The target is an (S)-ureidoglycine aminohydrolase cupin domain-containing protein from Sphingomonadaceae: MAAIKFMARQAFDALGEGKPVPEPLGVPVSHVRSMSQPSSSAAGTRCGVWECTPGRWRRQITQAEFCHFLEGDCTFEPEDGEPVVINGGDVIYFPENSLGVWDVRETCRKIFILFDESATA

The starting binder is a 125-residue nanobody: EVQLVESGGGLVQPGGSLRLSCAASGVTFSDSVMGWFRQAPGKGREFVATHYSSSSSGRTNYADSVKGRFTISRDNAGNSVYLQMNSLRAEDTAVYYCLFVRYLDDNIYDYVTYWGQGTQVTVSS

Computed backbone of the complex, before any changes:
């Protein structure tokens, strides 16, 4: 069994061209660059790095996410509930089926793992 | 094999109207985004309007510069999108690009974006 290593700072430098977010809410339009790969798990677990430039945009996510923001300044505004202000260094857990709005003020970079909360087989 | 076919561009006077159409082929599903970006000469592409559709719901978003003048709509099958443009102004002159976004099954961080060839809209007296 072998560990999988990401060199997080260098991984961001190697990312390709950004693409606009699917549901922008205004200007500027956030662009996302990311790299992910499946973990050794067969349960659809994925991990990687993600970068998002400033902008407001709607997020739809079905899997749970644990992530660490290496840098950035943003707020996640859930459809129901209180906004979550996020800065570099913060660790965030998003439950399954999160829907809300990202308000990205300074380019965010994070490492993440996506997984299913209800996967117990 | 996804193809987007745009139509409806042209020359129109200020205050006039145009209706843009875009048909997607090679895909059929409800969980997707269709919409419009535009690009004026010497500028980057700018967001105009998007329409998200799922089996149970839909939502639309508009750039502030077009709210109240432009209306995005989507047919019942979700394969075509329309942009009704009213009260056109000189600053609306641009190439309008249709987009189609498909979310990947198990990883909504990844999505595939397809662009049309663009249709010219010119607003001039």
């Amino acid at each position: 069994m072998a560990a999988i290593k990401f060199m997080a700072r260098q991984a961001f430098d190697a990312l390709g061209e950004g693409k606009p977010v699917p549901e922008p809410l205004g200007v500027p339009v956030s662009h996302v660059r990311s790299m992910s790969q499946p973990s050794s798990s067969a349960a659809g677990t994925r991990c990687g790095v993600w970068e998002c430039t400033p902008g407001r945009w709607r997020r739809q996510i079905t899997q749970a996410e644990f992530c660490h923001f290496l840098e950035g300044d943003c707020t996640f505004e859930p459809e129901d509930g209180e906004p979550v202000v996020i800065n570099g260094g913060d660790v965030i857990y998003f439950p399954e089926n999160s829907l809300g709005v990202w308000d990205v003020r300074e380019t965010c970079r994070k490492i993440f793992i996506l997984f299913d909360e209800s996967a117990t087989a | 094999e996804v193809q987007l076919v745009e139509s409806g561009g042209g020359l129109v006077q200020p205050g006039g109207s145009l209706r843009l159409s875009c048909a997607a082929s090679g895909v059929t599903f409800s969980d997707s985004v269709m919409g419009w970006f535009r690009q004026a000469p010497g500028k980057g592409r700018e967001f105009v309007a998007t329409h998200y559709s799922s089996s149970s719901s839909g939502r639309t978003n508009y750039a502030d510069s077009v709210k109240g003048r432009f209306t995005i709509s989507r047919d019942n099958a979700g394969n075509s999108v329309y942009l009704q443009m009213n009260s056109l102004r000189a600053e609306d002159t641009a190439v309008y690009y249709c987009l189609f976004v498909r979310y990947l099954d198990d990883n909504i961080y990844d999505y595939v974006t397809y662009w049309g060839q663009g249709t010219q809209v010119t607003v001039s007296s």

The site includes the target's loop from Lys19 to Gly26, the stretch from Arg58 to Gln63, and strand residues such as Trp50, Glu65, Lys110 and Phe112. Numbering runs sequentially along each chain, with no antibody scheme. Every structure and outcome here is a model's prediction, and none is a lab measurement. Each mutant is built on and compared with the template, the best design so far.

## Tyr52 and Tyr111

The binder's Tyr52 touches the target's Glu23 and hydrogen-bonds to Gln60, while its Tyr111 lies against Lys19 and Pro22 and bonds to Lys19 and the Pro20 backbone. Is predicted binding impaired by Y52F with Y111R?

Yes, severely: the model cannot place this mutant reliably. Arginine puts a positive charge beside Lys19, a plausible problem, though either edit could be responsible.

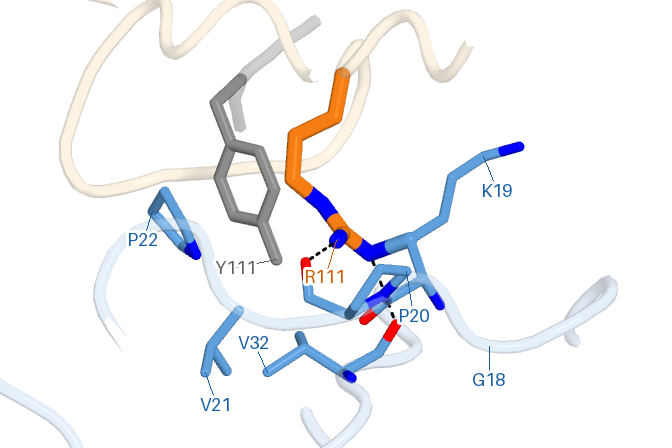
Y111R near the target's Lys19, Pro20 and Pro22, with the old side chain gray, the new one orange and target residues blue. Throughout, dashed lines are the polar contacts of just the one model drawn; the text counts only contacts that most of the models share.

## Gly58, Ile108 and Tyr111

In the binder, Gly58 has no lasting contact, Ile108 rests on the target's Gln60 and Ile61, and Tyr111 holds the Lys19 loop. Do G58D, I108G and Y111W strengthen or weaken the modelled complex?

They weaken it greatly, leaving its geometry uncertain. Glycine gives up a hydrophobic side chain, and tryptophan may fit poorly where tyrosine sat.

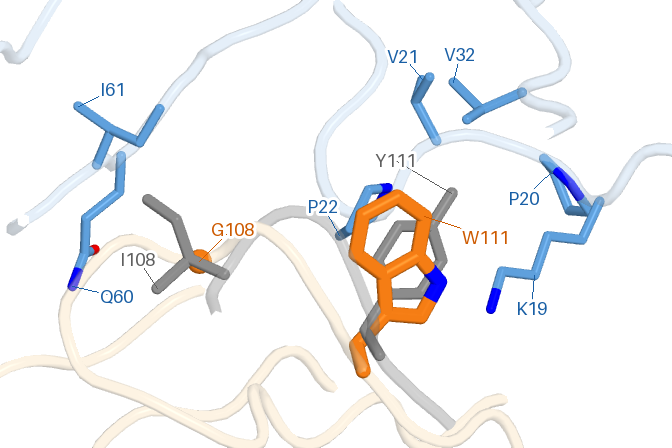
Y111W and I108G laid onto the template's pose, near the target's Lys19, Pro22, Gln60 and Ile61.

## Val101 and Ile108

The binder's Val101 touches the target's Pro22, and Ile108 touches Gln60 and Ile61. True or false: with V101I and I108Y, predicted binding falls below the template's.

False; it improves, and this mutant becomes the template. Ile101 stays on Pro22, Tyr108 covers Gln60 and Thr62, and the binder's Asp106 and Asn107 reach Thr62 and Gln63, respectively. The larger side chains may fill the interface better, although their shares can't be separated.

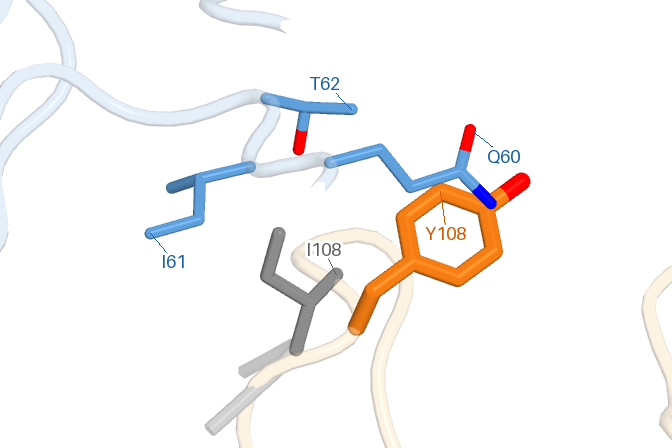
I108Y beside the target's Gln60, Ile61 and Thr62.

## Arg59 and Asn107

The binder's Arg59 forms a salt bridge with the target's Glu23 and leans on Arg58 despite their like charges. Its Asn107 touches Gln63. Are R59Q and N107D worth making?

Probably not; binding is predicted to fall sharply, and no trustworthy pose emerges. Glutamine cannot keep the salt bridge, which may matter more than easing the repulsion.

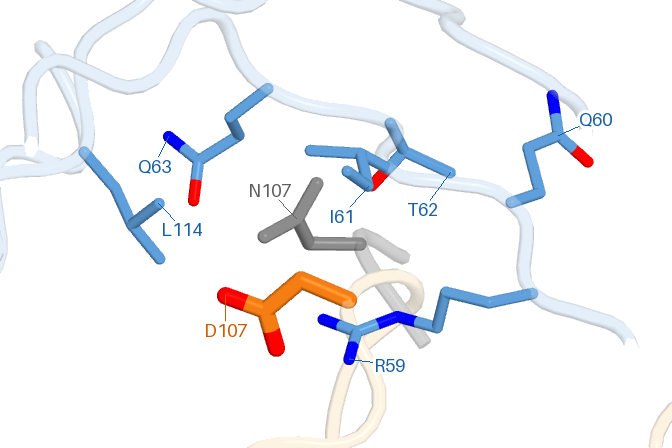
N107D near the target's Thr62, Gln63 and Leu114.

## Thr50, Arg59 and Tyr111

The binder's Thr50 grazes target residues Pro22 to Pro24, Arg59 pairs with Glu23, and Tyr111 bonds to the Lys19 loop. How does predicted binding shift, if at all, with T50I, R59V and Y111F?

It shifts far downward, with no dependable placement. Valine removes a charge and phenylalanine a hydroxyl, so lost polar contacts are a likely cause.

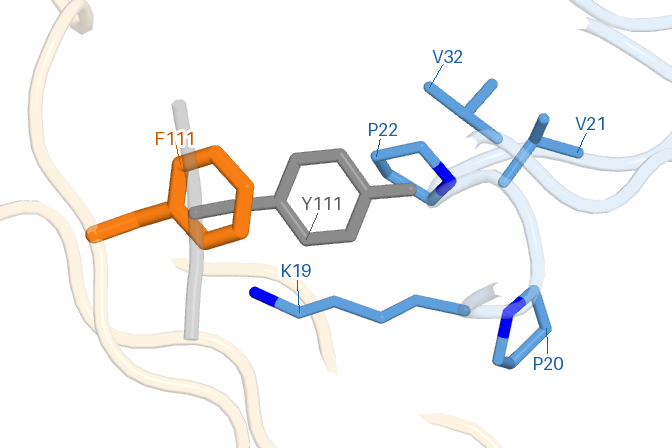
Y111F laid onto the template's pose, beside the target's Lys19, Pro20 and Pro22.

## Asn107

The binder's Asn107 sits against the target's Gln63. Does N107D alone make the predicted association less stable?

Yes. Asp107 gains a salt bridge with Arg46 and touches Gln63 and Leu114, so the contacts don't explain the loss; burying a charge may be costly here. The drop is smaller than it was alongside R59Q, suggesting that losing the binder's Arg59 did additional harm.

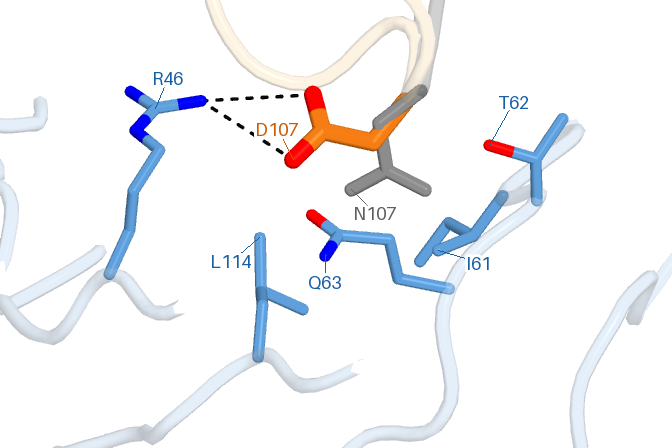
N107D among the target's Arg46, Gln63 and Leu114.

## Arg59, Tyr109 and Tyr111

The binder's Tyr109 nestles among the target's Trp50, Ile61, Phe112 and Leu114, hydrogen-bonding to Glu65 and Lys110. Its Arg59 and Tyr111 grip Glu23 and the Lys19 loop. Is predicted binding impaired by R59Y, Y109Q and Y111D?

Yes, badly, and the model settles on no convincing complex. A salt bridge and both original rings go at once, so no single edit can be blamed.

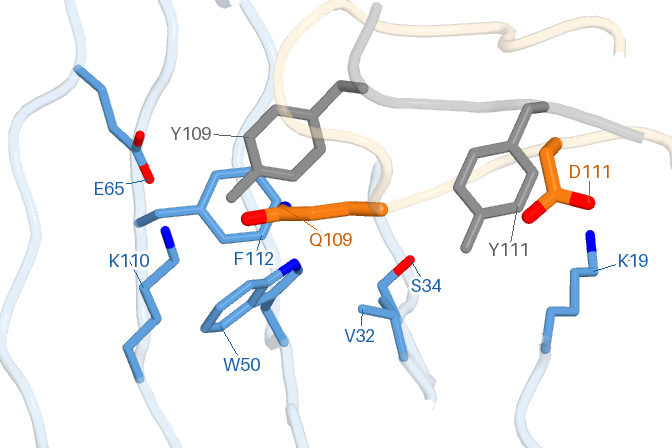
Y109Q and Y111D laid onto the template's pose, near the target's Lys19, Trp50, Glu65, Lys110 and Phe112.

## Val33, Tyr103 and Tyr108

The binder's Val33 and Tyr103 both meet the target's Pro22, and Tyr108 covers Gln60 and Thr62. Do V33A, Y103D and Y108L strengthen or weaken the modelled complex?

They do neither, and the template stays. Ala33 still reaches Pro22, Asp103 has no steady partner, and Leu108 moves to the target's Pro22 and Arg59. These positions seem adaptable, though gains could be masking losses.

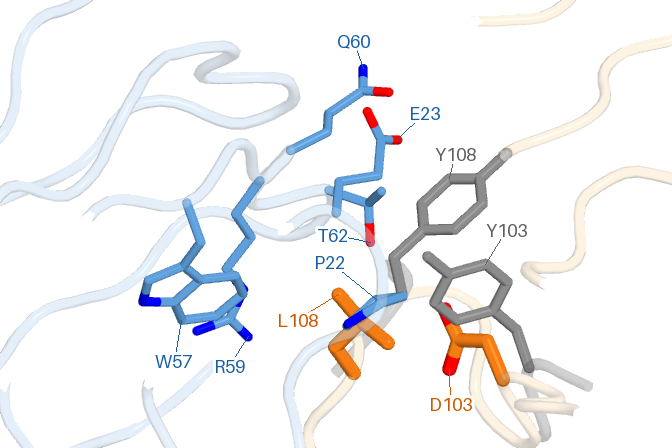
Y108L and Y103D near the target's Pro22, Arg59, Gln60 and Thr62.

## Thr113

The binder's Thr113 only brushes the target's Lys19. True or false: with T113V, the binder is predicted to bind less well.

False; predicted binding improves, and the edit joins the template. Val113 sits against both Lys19 and Pro20. Swapping a hydroxyl for a methyl probably suits the proline ring and the hydrocarbon stem of the lysine.

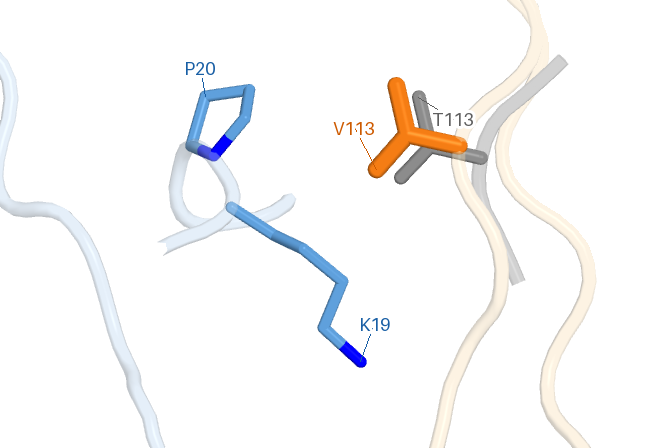
T113V beside the target's Lys19 and Pro20.

## Val33, Tyr52 and Gly58

The binder's Val33 touches the target's Pro22, Tyr52 touches Glu23, and Gly58 has no regular partner. Are V33T, Y52F and G58S worth making?

Not for binding; little change is expected, so none is kept. Thr33 only skims Pro22, Phe52 stays on Glu23, and Ser58 remains free. These modest swaps apparently leave the main contacts intact.

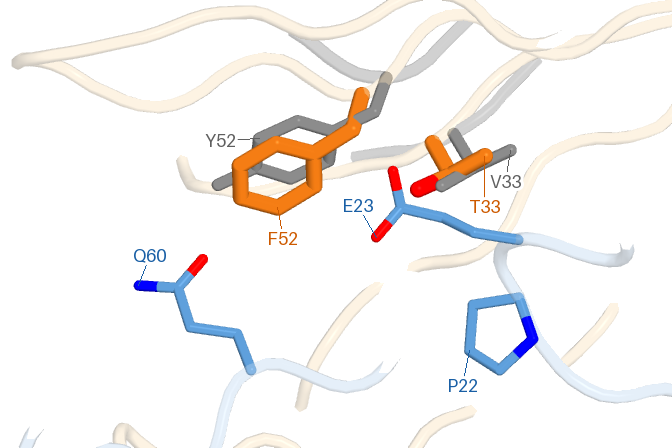
Y52F and V33T near the target's Pro22, Glu23 and Gln60.

## Ser30, Ser57 and Val112

None of these binder residues is in steady contact with the target. How does predicted binding shift, if at all, with S30G, S57T and V112D?

It shifts upward, and all three enter the template. The new residues make no steady contact either, but the binder's Asn61 gains hydrogen bonds to the target's Glu23 and Arg58, while the binder's Phe47 loses Gly26 and Val29. The effect may be indirect, through loop shape, and no one edit can take the credit.

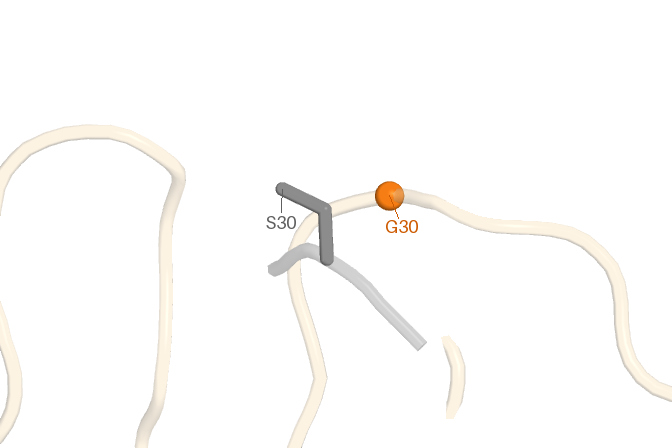
S30G, with no target residue close enough to be drawn.

## Asp106 and Tyr109

The binder's Asp106 bonds through its backbone to the target's Thr62, and Tyr109 fills the pocket around Trp50, Glu65 and Lys110. Do D106Y and Y109M make the predicted association less stable?

Yes. Tyr106 adds hydrogen bonds to Gln63 and Asp116, but Met109 keeps only Phe112. The new bonds apparently cannot make up for losing the ring and hydroxyl in the pocket.

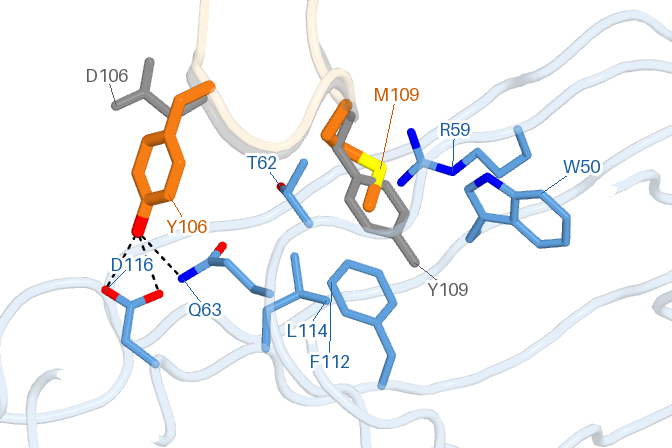
Y109M and D106Y near the target's Trp50, Gln63, Phe112 and Asp116.

## Tyr52

In this template, the binder's Tyr52 rests against the target's Glu23. Is predicted binding impaired by Y52F alone?

No, it's preserved, and the template is unchanged. Phe52 makes the same contact, so the hydroxyl looks dispensable. That points to Y111R as the likelier problem in the first mutant, although the template differed then.

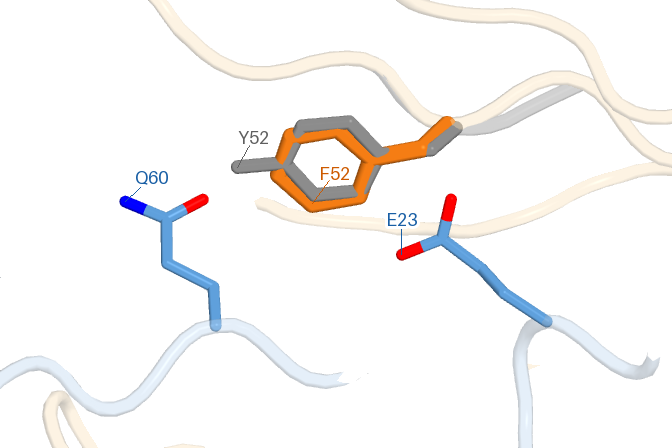
Y52F near the target's Glu23 and Gln60.

## Asn107, Tyr109 and Tyr111

The binder's Asn107 now hydrogen-bonds to the target's Arg59 and Gln63 and touches Leu114. Tyr109 occupies the pocket, and Tyr111 holds the Lys19 loop. Do N107E, Y109D and Y111I strengthen or weaken the modelled complex?

They weaken it so much that the pose is unresolved. Both rings disappear, and an aspartate in the pocket would probably be repelled by Glu65.

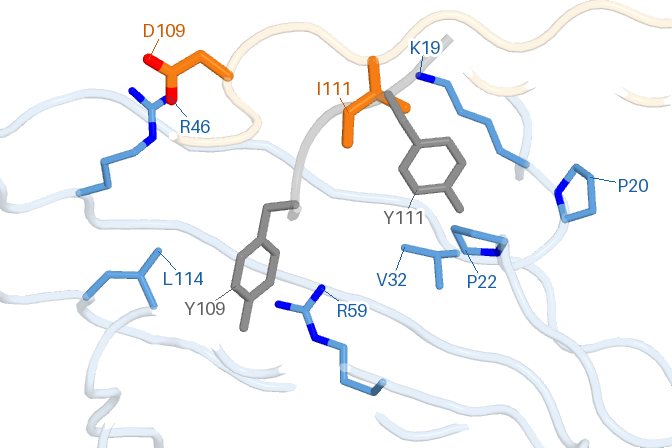
Y109D and Y111I laid onto the template's pose, near the target's Lys19, Pro22, Arg59 and Leu114.

## Ile101, Asp106 and Asn107

The binder's Ile101 touches the target's Pro22, Asp106 bonds to Thr62, and Asn107 bonds to Arg59 and Gln63. True or false: with I101L, D106F and N107K, predicted binding declines.

True, by a wide margin. Leu101 keeps Pro22, Phe106 meets Gln60 and Thr62, and Lys107 forms a salt bridge with Asp116. However, Asn107's original hydrogen bonds vanish, and the binder's Arg59 and Asn61 lose their hydrogen bonds to Gln60 and Glu23, respectively. The bulkier loop may unsettle the wider interface.

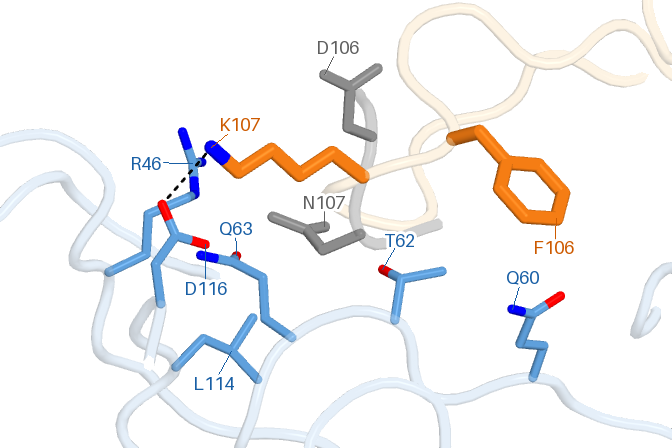
N107K and D106F near the target's Gln60, Thr62, Gln63 and Asp116.

## Tyr109

The binder's Tyr109 lies against the target's Trp50, Phe112 and Leu114 and hydrogen-bonds to Glu65 and Lys110. Is Y109T worth making?

Probably not; binding is predicted to fall. Thr109 makes only glancing contact with the target's Ser34, Arg59, Phe112 and Leu114. It has a hydroxyl, but seems too short to deliver it to Glu65 and Lys110 or to fill the pocket.

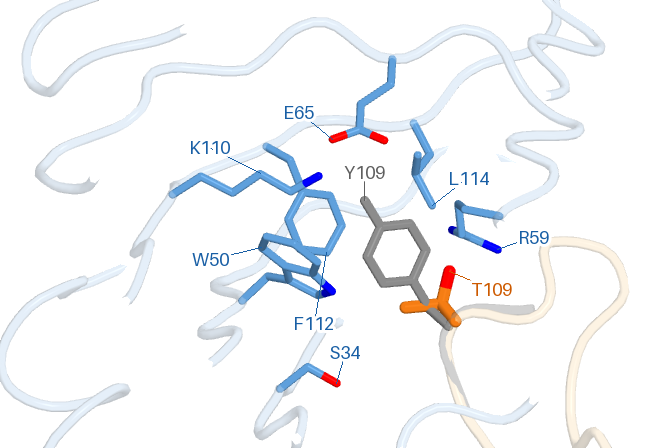
Y109T near the target's Trp50, Glu65, Lys110, Phe112 and Leu114.

## What this target wants

The best design carries S30G, S57T, V101I, I108Y, V112D and T113V. Its interface is modelled with confidence, and it is predicted to bind far better than the starting nanobody.

Its sequence is: EVQLVESGGGLVQPGGSLRLSCAASGVTFGDSVMGWFRQAPGKGREFVATHYSSSSTGRTNYADSVKGRFTISRDNAGNSVYLQMNSLRAEDTAVYYCLFIRYLDDNYYDYDVYWGQGTQVTVSS

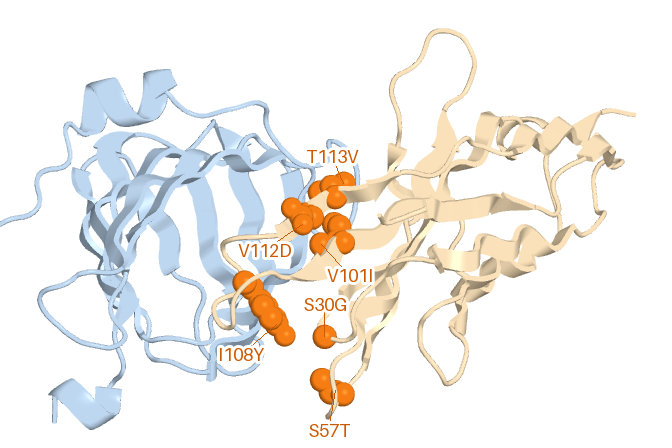
The final complex, with the target pale blue, the binder pale orange and side chains that differ from the start as orange spheres.

The predictions favor tyrosine at binder position 109, with its ring against the target's Trp50 and Phe112 and its hydroxyl near Glu65 and Lys110. They also favor the binder's Tyr111 on the Lys19 loop and its Arg59 opposite Glu23. Every mutant replacing either of those two lost a reliable pose, though always alongside other edits.

Around the target's Lys19, Pro20 and Pro22, the predictions favor hydrophobic side chains: valine at binder position 113 and, less certainly, isoleucine at 101. Position 108 accommodates tyrosine or leucine, and 107 does best as a neutral asparagine beside Gln63. Positions 33, 52 and 103 appear more forgiving.

The edits to avoid are those that remove the ring at 109, disturb the binder's Tyr111 or Arg59, or charge position 107, where even a new salt bridge came with weaker predicted binding.